# Antibody recognition of an AMP-binding enzyme from Campylobacter upsaliensis

Target, the AMP-binding enzyme (residues unprefixed): ELGEIEAVLNSHEKIKNSACIFKDDKLIAFYESEEELDLKGFCKQKLPPYMIASSFVRVEKFTLNANGKIDRKILSERA

Starting antibody Fv (heavy chain H:, light chain L:, each numbered sequentially): VH: EVQLLESGGGLVQPGGSLRLSCAASGFTFSDYAMAWVRQAPGKGLEWVSLLSKDSILKYYADSVKGRFTISRDNSKNTLFLQMNRLRVEDTAVYFCVRDNPDLGGTFDLWGRGTLVTVSS VL: DIQMTQSPSTLSASVGDRVTMTCRASQTVEGYLAWYQQKPGKAPKLLIYQASTLQSGIPSRFSGSGSGTEFTLTISSLQPDDVATYYCQQYDDGFTFGLGTKVEIK

Predicted starting complex, target first:
């Protein structure tokens, strides 16, 4: 499901990339964008309620790990 | 035909444990989030837990958090509820339900339920 | 947590009557509202989802309306088969059921 949620977010014209973390019974969506976006309504049109993030956190640029992929450990610590 | 069939209910003392199972048939189980809803005798409905298709998203009602664990085995079309440290107020019929995303994420398929009685 | 208040708790009417019951949420749930019918000793059955959409196989005498915080289930002409308890349920944030409206024939 996390990949499914990320794919929906990435379909938004103003989102360059996204990563979702599920931690402490909460779903948190990080998104890379040049501006703050109101994404709850956008996601509700495409996803069932249990897949809607409880918070959406903008980042200017994701930190990458040694393999060149989004560093989810840093995001999990920040959540 | 499409159905859900619960098992594993019974009589247990406070502090005890039970494991409920729900066998799914007639639909592609792995395509659906699944949930447990309970109903105490003569009372209304209370949502207990929901588990996503791939088991990554797990949600629990506050009343059971830390005591109950929801899980599934998609290869066996089976949903589970491990119930630990049971209390008298956990006494209820437990229903297995399917969350149908095509209906906006509501519960469109219900099992017949299995009775859990917690009594000393 | 979103609280759901149903009224009345018991409703008594004659066959053929139009009956209406309500469900109020403590905060907006937009249109994420379902109605279920439950007869004694049976599992609940989904009647209405997304506030107003009739589930397949449910008689057209059932209808739902409302949005936000206030919702109504209507039975246009009460039948003996409609004797049951009716539950609303929000599914916007978590899953919360109302306490039910018991419908009886007088």
């Amino acid at each position: 499901e996390l990949g499914e949620i990320e794919a929906v977010l990435n379909s938004h014209e103003k989102i360059k990339n996204s990563a979702c973390i599920f931690k402490d019974d909460k779903l948190i969506a990080f998104y890379e964008s040049e501006e703050e976006l109101d994404l709850k309504g956008f996601c509700k049109q495409k996803l069932p309620p249990y897949m809607i993030a409880s918070s959406f956190v903008r980042v200017e640029k994701f930190t990458l790990n040694a393999n060149g992929k989004i560093d989810r450990k840093i995001l999990s610590e920040r959540a | 035909e499409v159905q859900l069939l619960e098992s594993g209910g019974g009589l247990v003392q406070p502090g005890g444990s039970l494991r409920l199972s729900c066998a799914a048939s007639g639909f592609t189980f792995s395509d659906y989030a699944m949930a447990w809803v309970r109903q105490a005798p003569g009372k209304g409905l209370e949502w207990v837990s929901l588990l996503s298709k791939d088991s990554i998203l797990k949600y629990y009602a506050d009343s059971v958090k830390g005591r109950f664990t929801i899980s599934r085995d998609n290869s066996k079309n089976t949903l589970f509820l491990q119930m630990n440290r049971l209390r008298v107020e956990d006494t209820a019929v437990y229903f297995c339900v399917r969350d149908n995303p095509d209906l906006g994420g509501t519960f469109d398929l219900w099992g017949r339920g299995t009775l859990v009685t917690v009594s000393s | 947590d979103i609280q759901m208040t149903q009224s009345p708790s018991t409703l008594s009417a004659s066959v053929g009557d139009r009956v209406t019951m309500t469900c109020r949420a403590s905060q907006t749930v937009e249109g994420y509202l379902a109605w279920y019918q439950q007869k004694p000793g049976k599992a609940p059955k989904l009647l209405i989802y997304q506030a107003s959409t009739l589930q397949s196989g449910i008689p057209s005498r059932f209808s739902g309306s409302g949005s936000g915080t206030e919702f109504t289930l209507t039975i246009s002409s009460l039948q003996p088969d409609d004797v049951a308890t009716y539950y609303c349920q929000q599914y916007d944030d978590g899953f919360t059921f109302g306490l039910g409206t018991k419908v009886e024939i007088k």

All structures and binding effects described here, however plausible, were computed rather than measured.

1. The first mutant combined H:I56V and H:Y59H in CDR-H2. H:I56 had rested against the target's L2, while H:Y59 had packed against F22 and Y50 and hydrogen-bonded to the Y50 backbone. Under these swaps, predicted binding was far worse, and the starting design remained the incumbent, or best so far. The mutant could not be placed reliably on the target. Both side chains had become shorter, which may have loosened the hydrophobic fit.

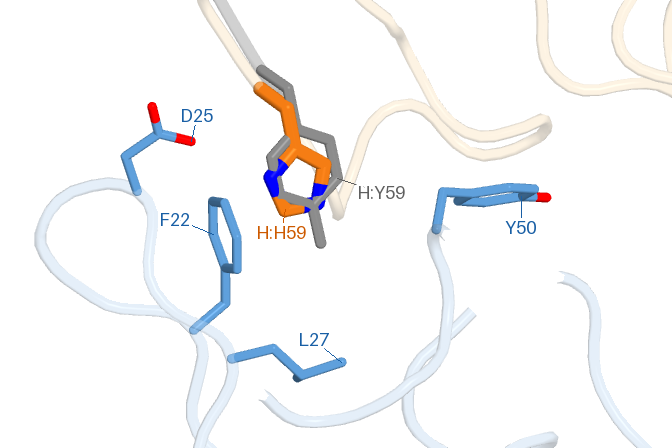
H:Y59H beside F22, D25, L27 and Y50, with the old side chain gray, the new one orange and target residues blue. Here and below, any dashes link polar atoms that lie close in one sampled model; the text follows the consensus of the predictions, so the two can differ.

2. H:L50Y, in CDR-H2, was paired with H:G104D, in CDR-H3. The leucine had packed against target Y50, and the glycine had grazed P49. This variant's predicted affinity fell far below the incumbent's. No dependable pose emerged. A larger ring might have crowded Y50, or a carboxylate might have been poorly accommodated beside proline; the pairing left both possibilities open.

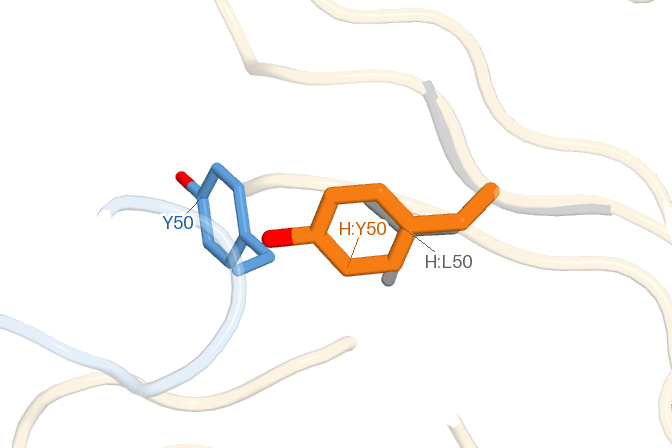
H:L50Y beside target Y50, with the mutant laid onto the earlier design's pose.

3. H:Y59T alone replaced the tyrosine that lay against F22 and Y50 and bonded to the Y50 backbone. Upon this swap, the complex was predicted to form far less readily. Its geometry was again uncertain. Threonine retained a hydroxyl but probably lacked both the reach for that bond and the broad face for aromatic packing. Losing this tyrosine could by itself have accounted for the first mutant's result.

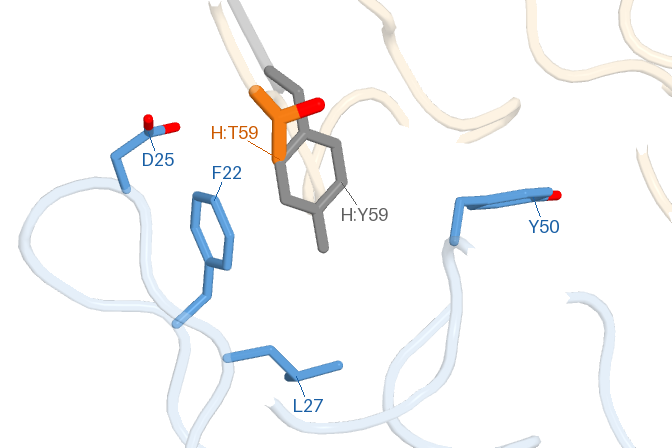
H:Y59T with target F22, D25, L27 and Y50.

4. H:S52H changed a CDR-H2 serine that had touched and hydrogen-bonded to E1, and H:P101F changed a CDR-H3 proline that had lain against P48. Under the pair, modelled binding was worse than the incumbent's. The model gave no trustworthy arrangement of the partners. Either aromatic ring may have been too bulky for a site previously filled by a compact residue.

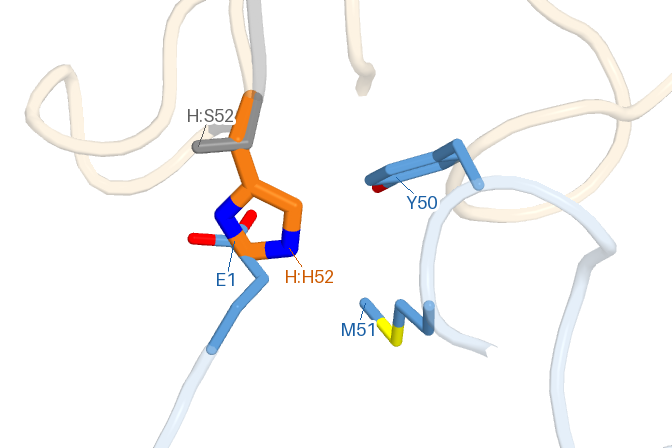
H:S52H near E1, Y50 and M51, with the mutant superposed on the earlier design's pose.

5. L:G94L replaced a CDR-L3 glycine that had no stable contact with the target. The variant's predicted affinity rose far above the incumbent's, and it became the new incumbent. The leucine made no lasting contact either, so direct interactions did not explain the gain. Leucine permits fewer backbone conformations than glycine and may have steadied the loop.

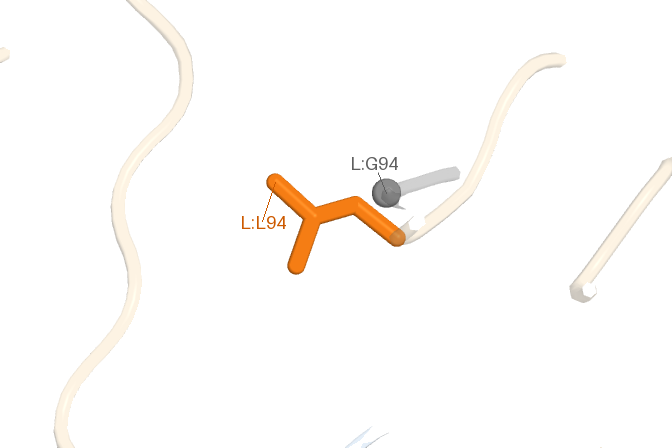
L:G94L, with no target residue near enough to be drawn.

6. H:I56L exchanged the isoleucine resting on target L2 for its isomer. Upon this swap, the complex was expected to form less readily, and the incumbent stood. Leucine still packed against L2, so no lost partner accounted for the decline. Isoleucine, which branches closer to the backbone, may have fitted this helical residue or supported its own loop better.

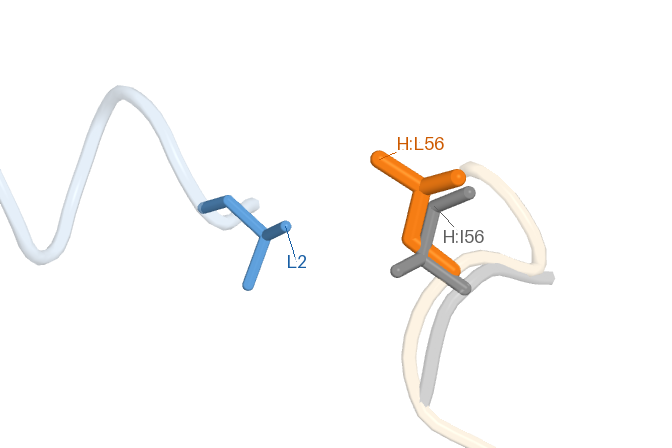
H:I56L beside target L2.

7. H:N100T in CDR-H3 was combined with L:Q55H in CDR-L2. Neither original residue had consistently touched the target. Under these swaps, predicted binding was better, and both were carried forward in a new incumbent. The replacements also lacked steady target contacts. An indirect effect on loop shape was conceivable, but neither swap could be credited individually.

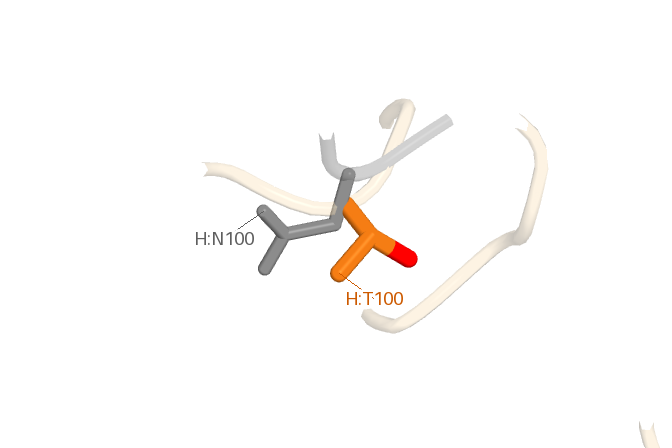
H:N100T, with no target residue within drawing range.

8. H:P101N altered the CDR-H3 proline, which in the current incumbent no longer held a steady contact with the target. The variant's computed affinity decreased, and it was set aside. Asparagine found no regular partner on the target. In these surroundings, it may have given up proline's backbone restraint without any compensating interaction.

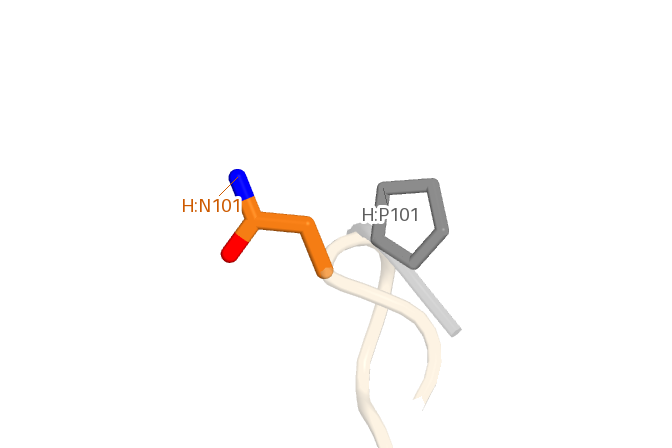
H:P101N, with no target residue close enough to show.

9. H:T106V replaced another CDR-H3 residue without persistent target contacts. Upon this swap, the modelled complex formed far less readily than the incumbent's. Valine likewise stayed clear of the target, leaving no direct explanation. The two side chains are nearly the same shape, so the threonine hydroxyl may have served a structural role within the antibody.

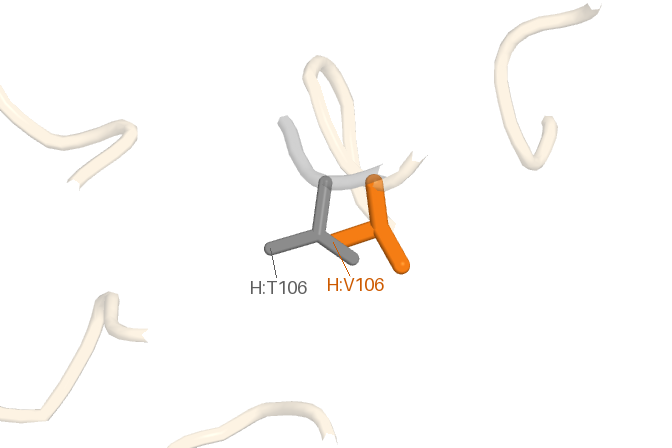
H:T106V, with no target residue near enough to appear.

10. H:G105L added a side chain to a CDR-H3 glycine that had brushed P48 and Y50. Under this swap, binding was predicted to be far worse. The leucine made no stable target contact, and the light chain lost the packing of L:Y32 against K44 and of L:Y91 against P49. The added bulk, or the loss of a backbone shape accessible to glycine, probably shifted how the antibody sat.

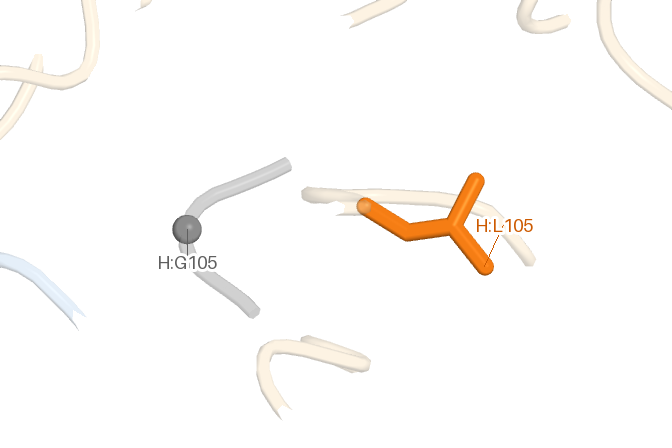
H:G105L, with the old binder laid onto the new pose and no target residue close enough to draw.

11. H:L50V shortened the leucine lying against target Y50, while H:S52K put a long, positive side chain in place of the serine against E1. The variant's predicted affinity dropped far below the incumbent's. No reliable pose was found, despite the opposite charges of lysine and glutamate. Lysine may have been too long for the site, or valine too short to support Y50.

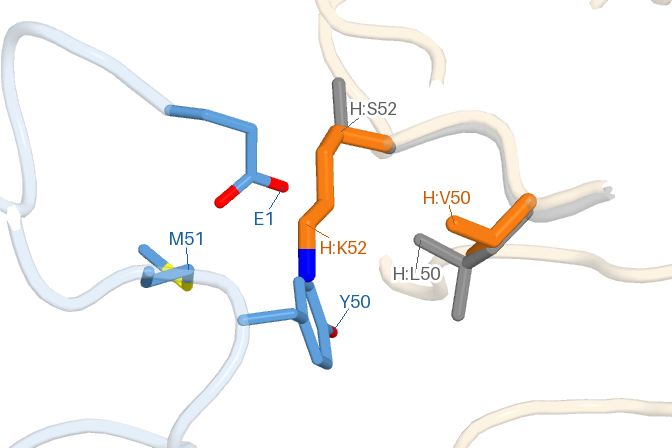
H:S52K and H:L50V near target E1, Y50 and M51, with the mutant placed on the earlier design's pose.

12. H:P101N and H:T106V were next made together, at positions where the incumbent had no steady hold on the target. Upon the double swap, the complex was predicted to form far less readily. Neither new residue engaged the target, and L:Y91 lost its packing against P49. Each swap had been unfavorable alone, and together they may have distorted CDR-H3 enough to disturb the neighboring light chain.

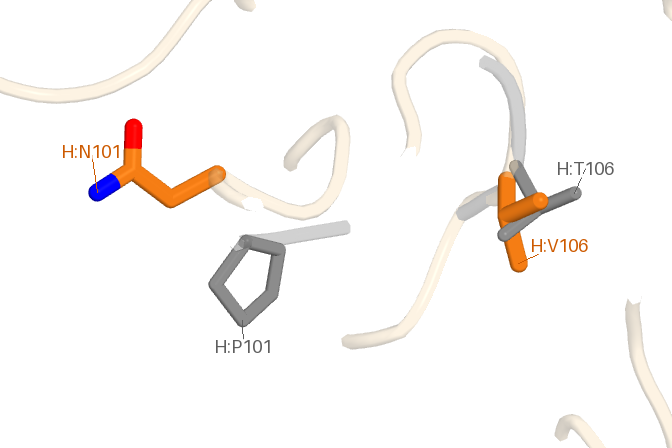
H:P101N and H:T106V, with no target residue in drawing range.

13. H:S52Y enlarged the serine against E1, and H:D102G removed a CDR-H3 carboxylate that had no regular target partner. Under these swaps, computed binding was worse than the incumbent's. The tyrosine hydrogen-bonded to E4 and packed against M51, while the glycine stayed out of contact. However, H:K53 lost its packing and backbone hydrogen bond with E1, and H:D54 no longer lay near that residue's like charge. The ring may have displaced E1 from the loop, although added flexibility from the glycine could also have mattered.

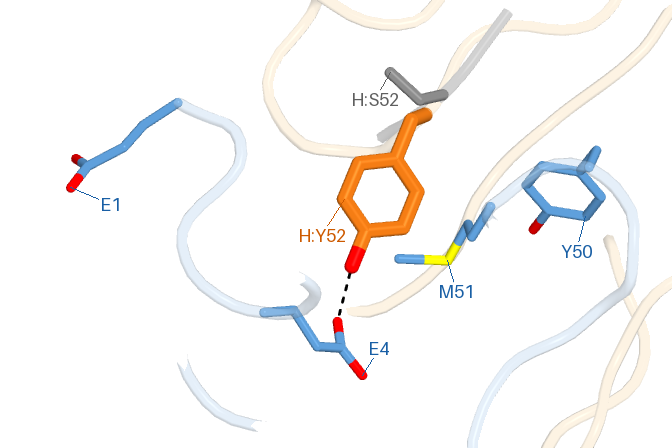
H:S52Y with target E1, E4, Y50 and M51.

14. H:I56L was combined with L:E30Q in CDR-L1. The isoleucine had packed against L2, and the glutamate had formed a salt bridge with K44. This variant's expected affinity was far lower than the incumbent's. The leucine now only skimmed F22, and the neutral glutamine made only slight contact with K44. H:I56L alone had cost less in an earlier incumbent, which suggested that losing the charge pair added to the penalty.

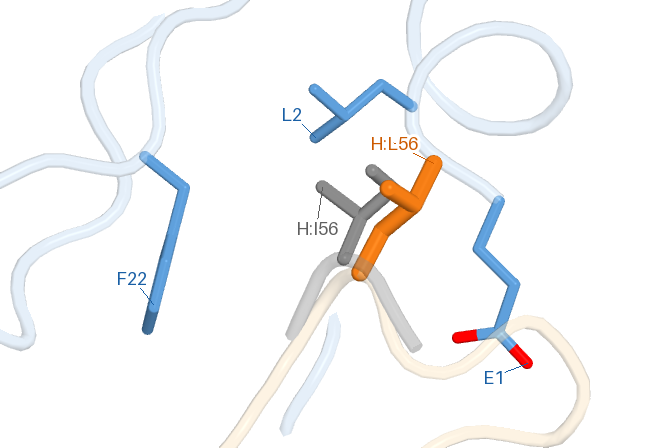
H:I56L with target E1, L2 and F22.

15. H:Y59G removed the ring that met F22 and Y50 and bonded to the Y50 backbone, while L:D92L replaced a CDR-L3 aspartate salt-bridged to K44. Upon these swaps, the modelled complex formed far less readily, and the incumbent was kept. Glycine made no steady contact, and leucine merely grazed K44 and P49. H:L57 gained packing against L2, but H:K53 lost its packing against E1 and L:Y32 its packing against K44. Stripping interactions from both chains probably cost more than the new contact returned.

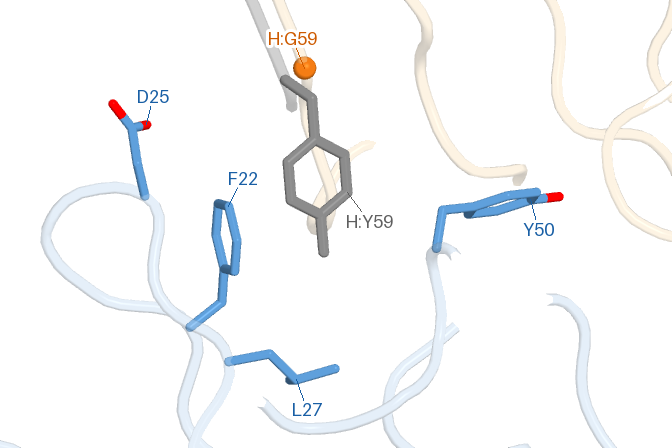
H:Y59G with target F22, D25, L27 and Y50.

16. L:Y32S replaced the CDR-L1 tyrosine that had lain against K44 and P49. Under this single swap, predicted binding was far worse. Serine held no stable contact with the target. An aromatic face suits both the methylene chain of lysine and the ring of proline, and a small polar side chain probably could not cover either.

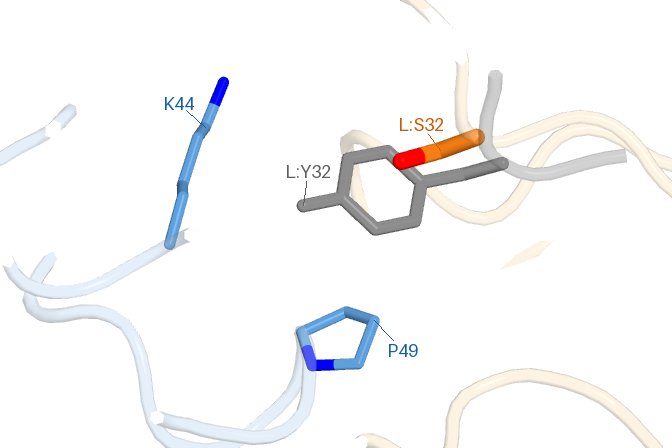
L:Y32S beside target K44 and P49.

17. H:D99V and H:P101N were combined in CDR-H3. The aspartate had packed against Y50 and hydrogen-bonded to it, whereas the proline had no steady contact. The variant's predicted affinity increased, and it became the incumbent. Valine touched Y50 only lightly, but asparagine now packed against P48 and Y50 and hydrogen-bonded to the latter; H:Y59 lost its packing against Y50. Since H:P101N alone had been unfavorable, removing the aspartate may have freed Y50 to pair with the neutral amide. H:D99V was not tested alone, so its independent effect was unknown.

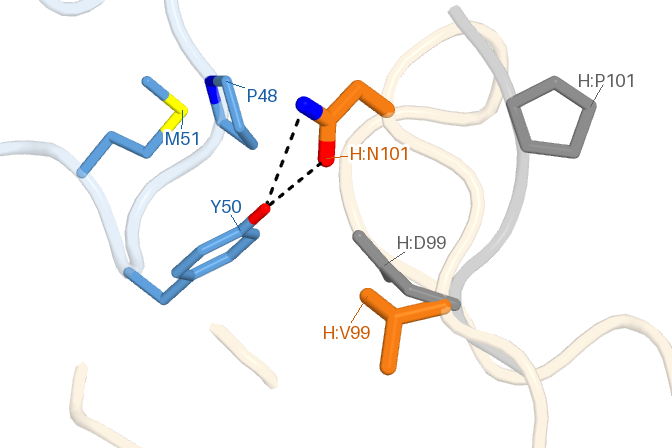
H:P101N and H:D99V near P48, Y50 and M51, with the old binder laid onto the new pose.

18. H:D54K reversed the charge of a CDR-H2 aspartate lying against the similarly charged E1. H:L57F enlarged the leucine that packed against F22, Y50 and M51. Upon these swaps, the complex was predicted to form far less readily than the incumbent's. The lysine packed against E1 and made a backbone hydrogen bond with it, but no salt bridge. The phenylalanine reached L2, I5 and L27 and kept F22 and M51, but left Y50. The broader contacts did not explain the decline, although the ring may have disturbed the fit around Y50.

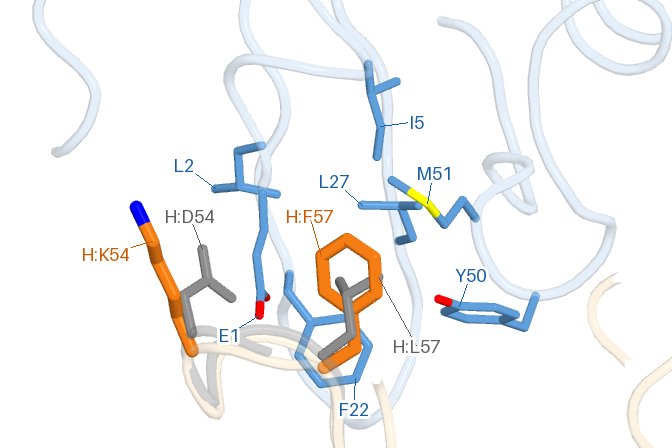
H:L57F and H:D54K with target E1, L2, I5, F22, L27, Y50 and M51.

The best design overall was mutant 17, which carried H:D99V, H:N100T, H:P101N, L:Q55H and L:G94L. Its predicted binding was far better than that of the starting antibody, and its interface was modelled with confidence.

Final sequences: VH: EVQLLESGGGLVQPGGSLRLSCAASGFTFSDYAMAWVRQAPGKGLEWVSLLSKDSILKYYADSVKGRFTISRDNSKNTLFLQMNRLRVEDTAVYFCVRVTNDLGGTFDLWGRGTLVTVSS VL: DIQMTQSPSTLSASVGDRVTMTCRASQTVEGYLAWYQQKPGKAPKLLIYQASTLHSGIPSRFSGSGSGTEFTLTISSLQPDDVATYYCQQYDDLFTFGLGTKVEIK

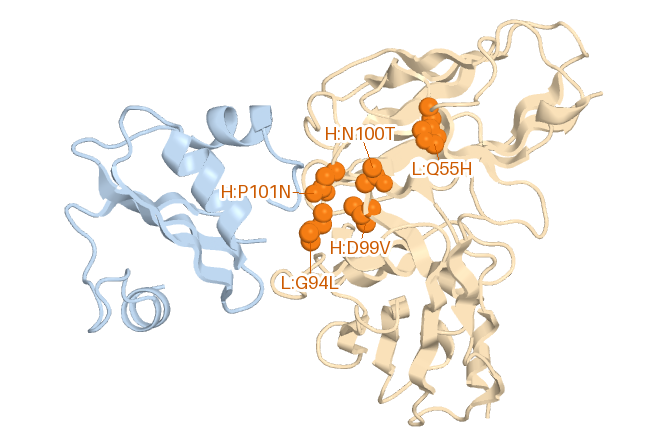
The whole final complex, with the target pale blue, the antibody pale orange and side chains that differ from the start as orange spheres.

The predictions favored a binder that enclosed the target's P48–M51 loop, especially Y50. Small or aliphatic side chains at H:A33, H:L50 and H:L57 packed around that tyrosine, and an amide at H:N101 hydrogen-bonded to it when accompanied by H:V99. Tyrosine at H:Y59 both covered F22 and reached the Y50 backbone, while L2 was better served by isoleucine than leucine at H:I56.

At target K44, the models favored the carboxylates of L:E30 and L:D92 beside the ring of L:Y32, which shared P49 with L:Y91. At the acidic start of the target sequence, H:K53 supplied a positive charge for E4 and packed against E1.

The predictions argued against shrinking H:Y59 or L:Y32, enlarging H:G105, or exchanging H:T106 for valine. Mutants that neutralized a partner of K44 or enlarged H:S52 also fared poorly, though always alongside a second swap. Additional contacts did not guarantee a gain, and the largest predicted improvement came from leucine at L:94, which had no steady contact with the target.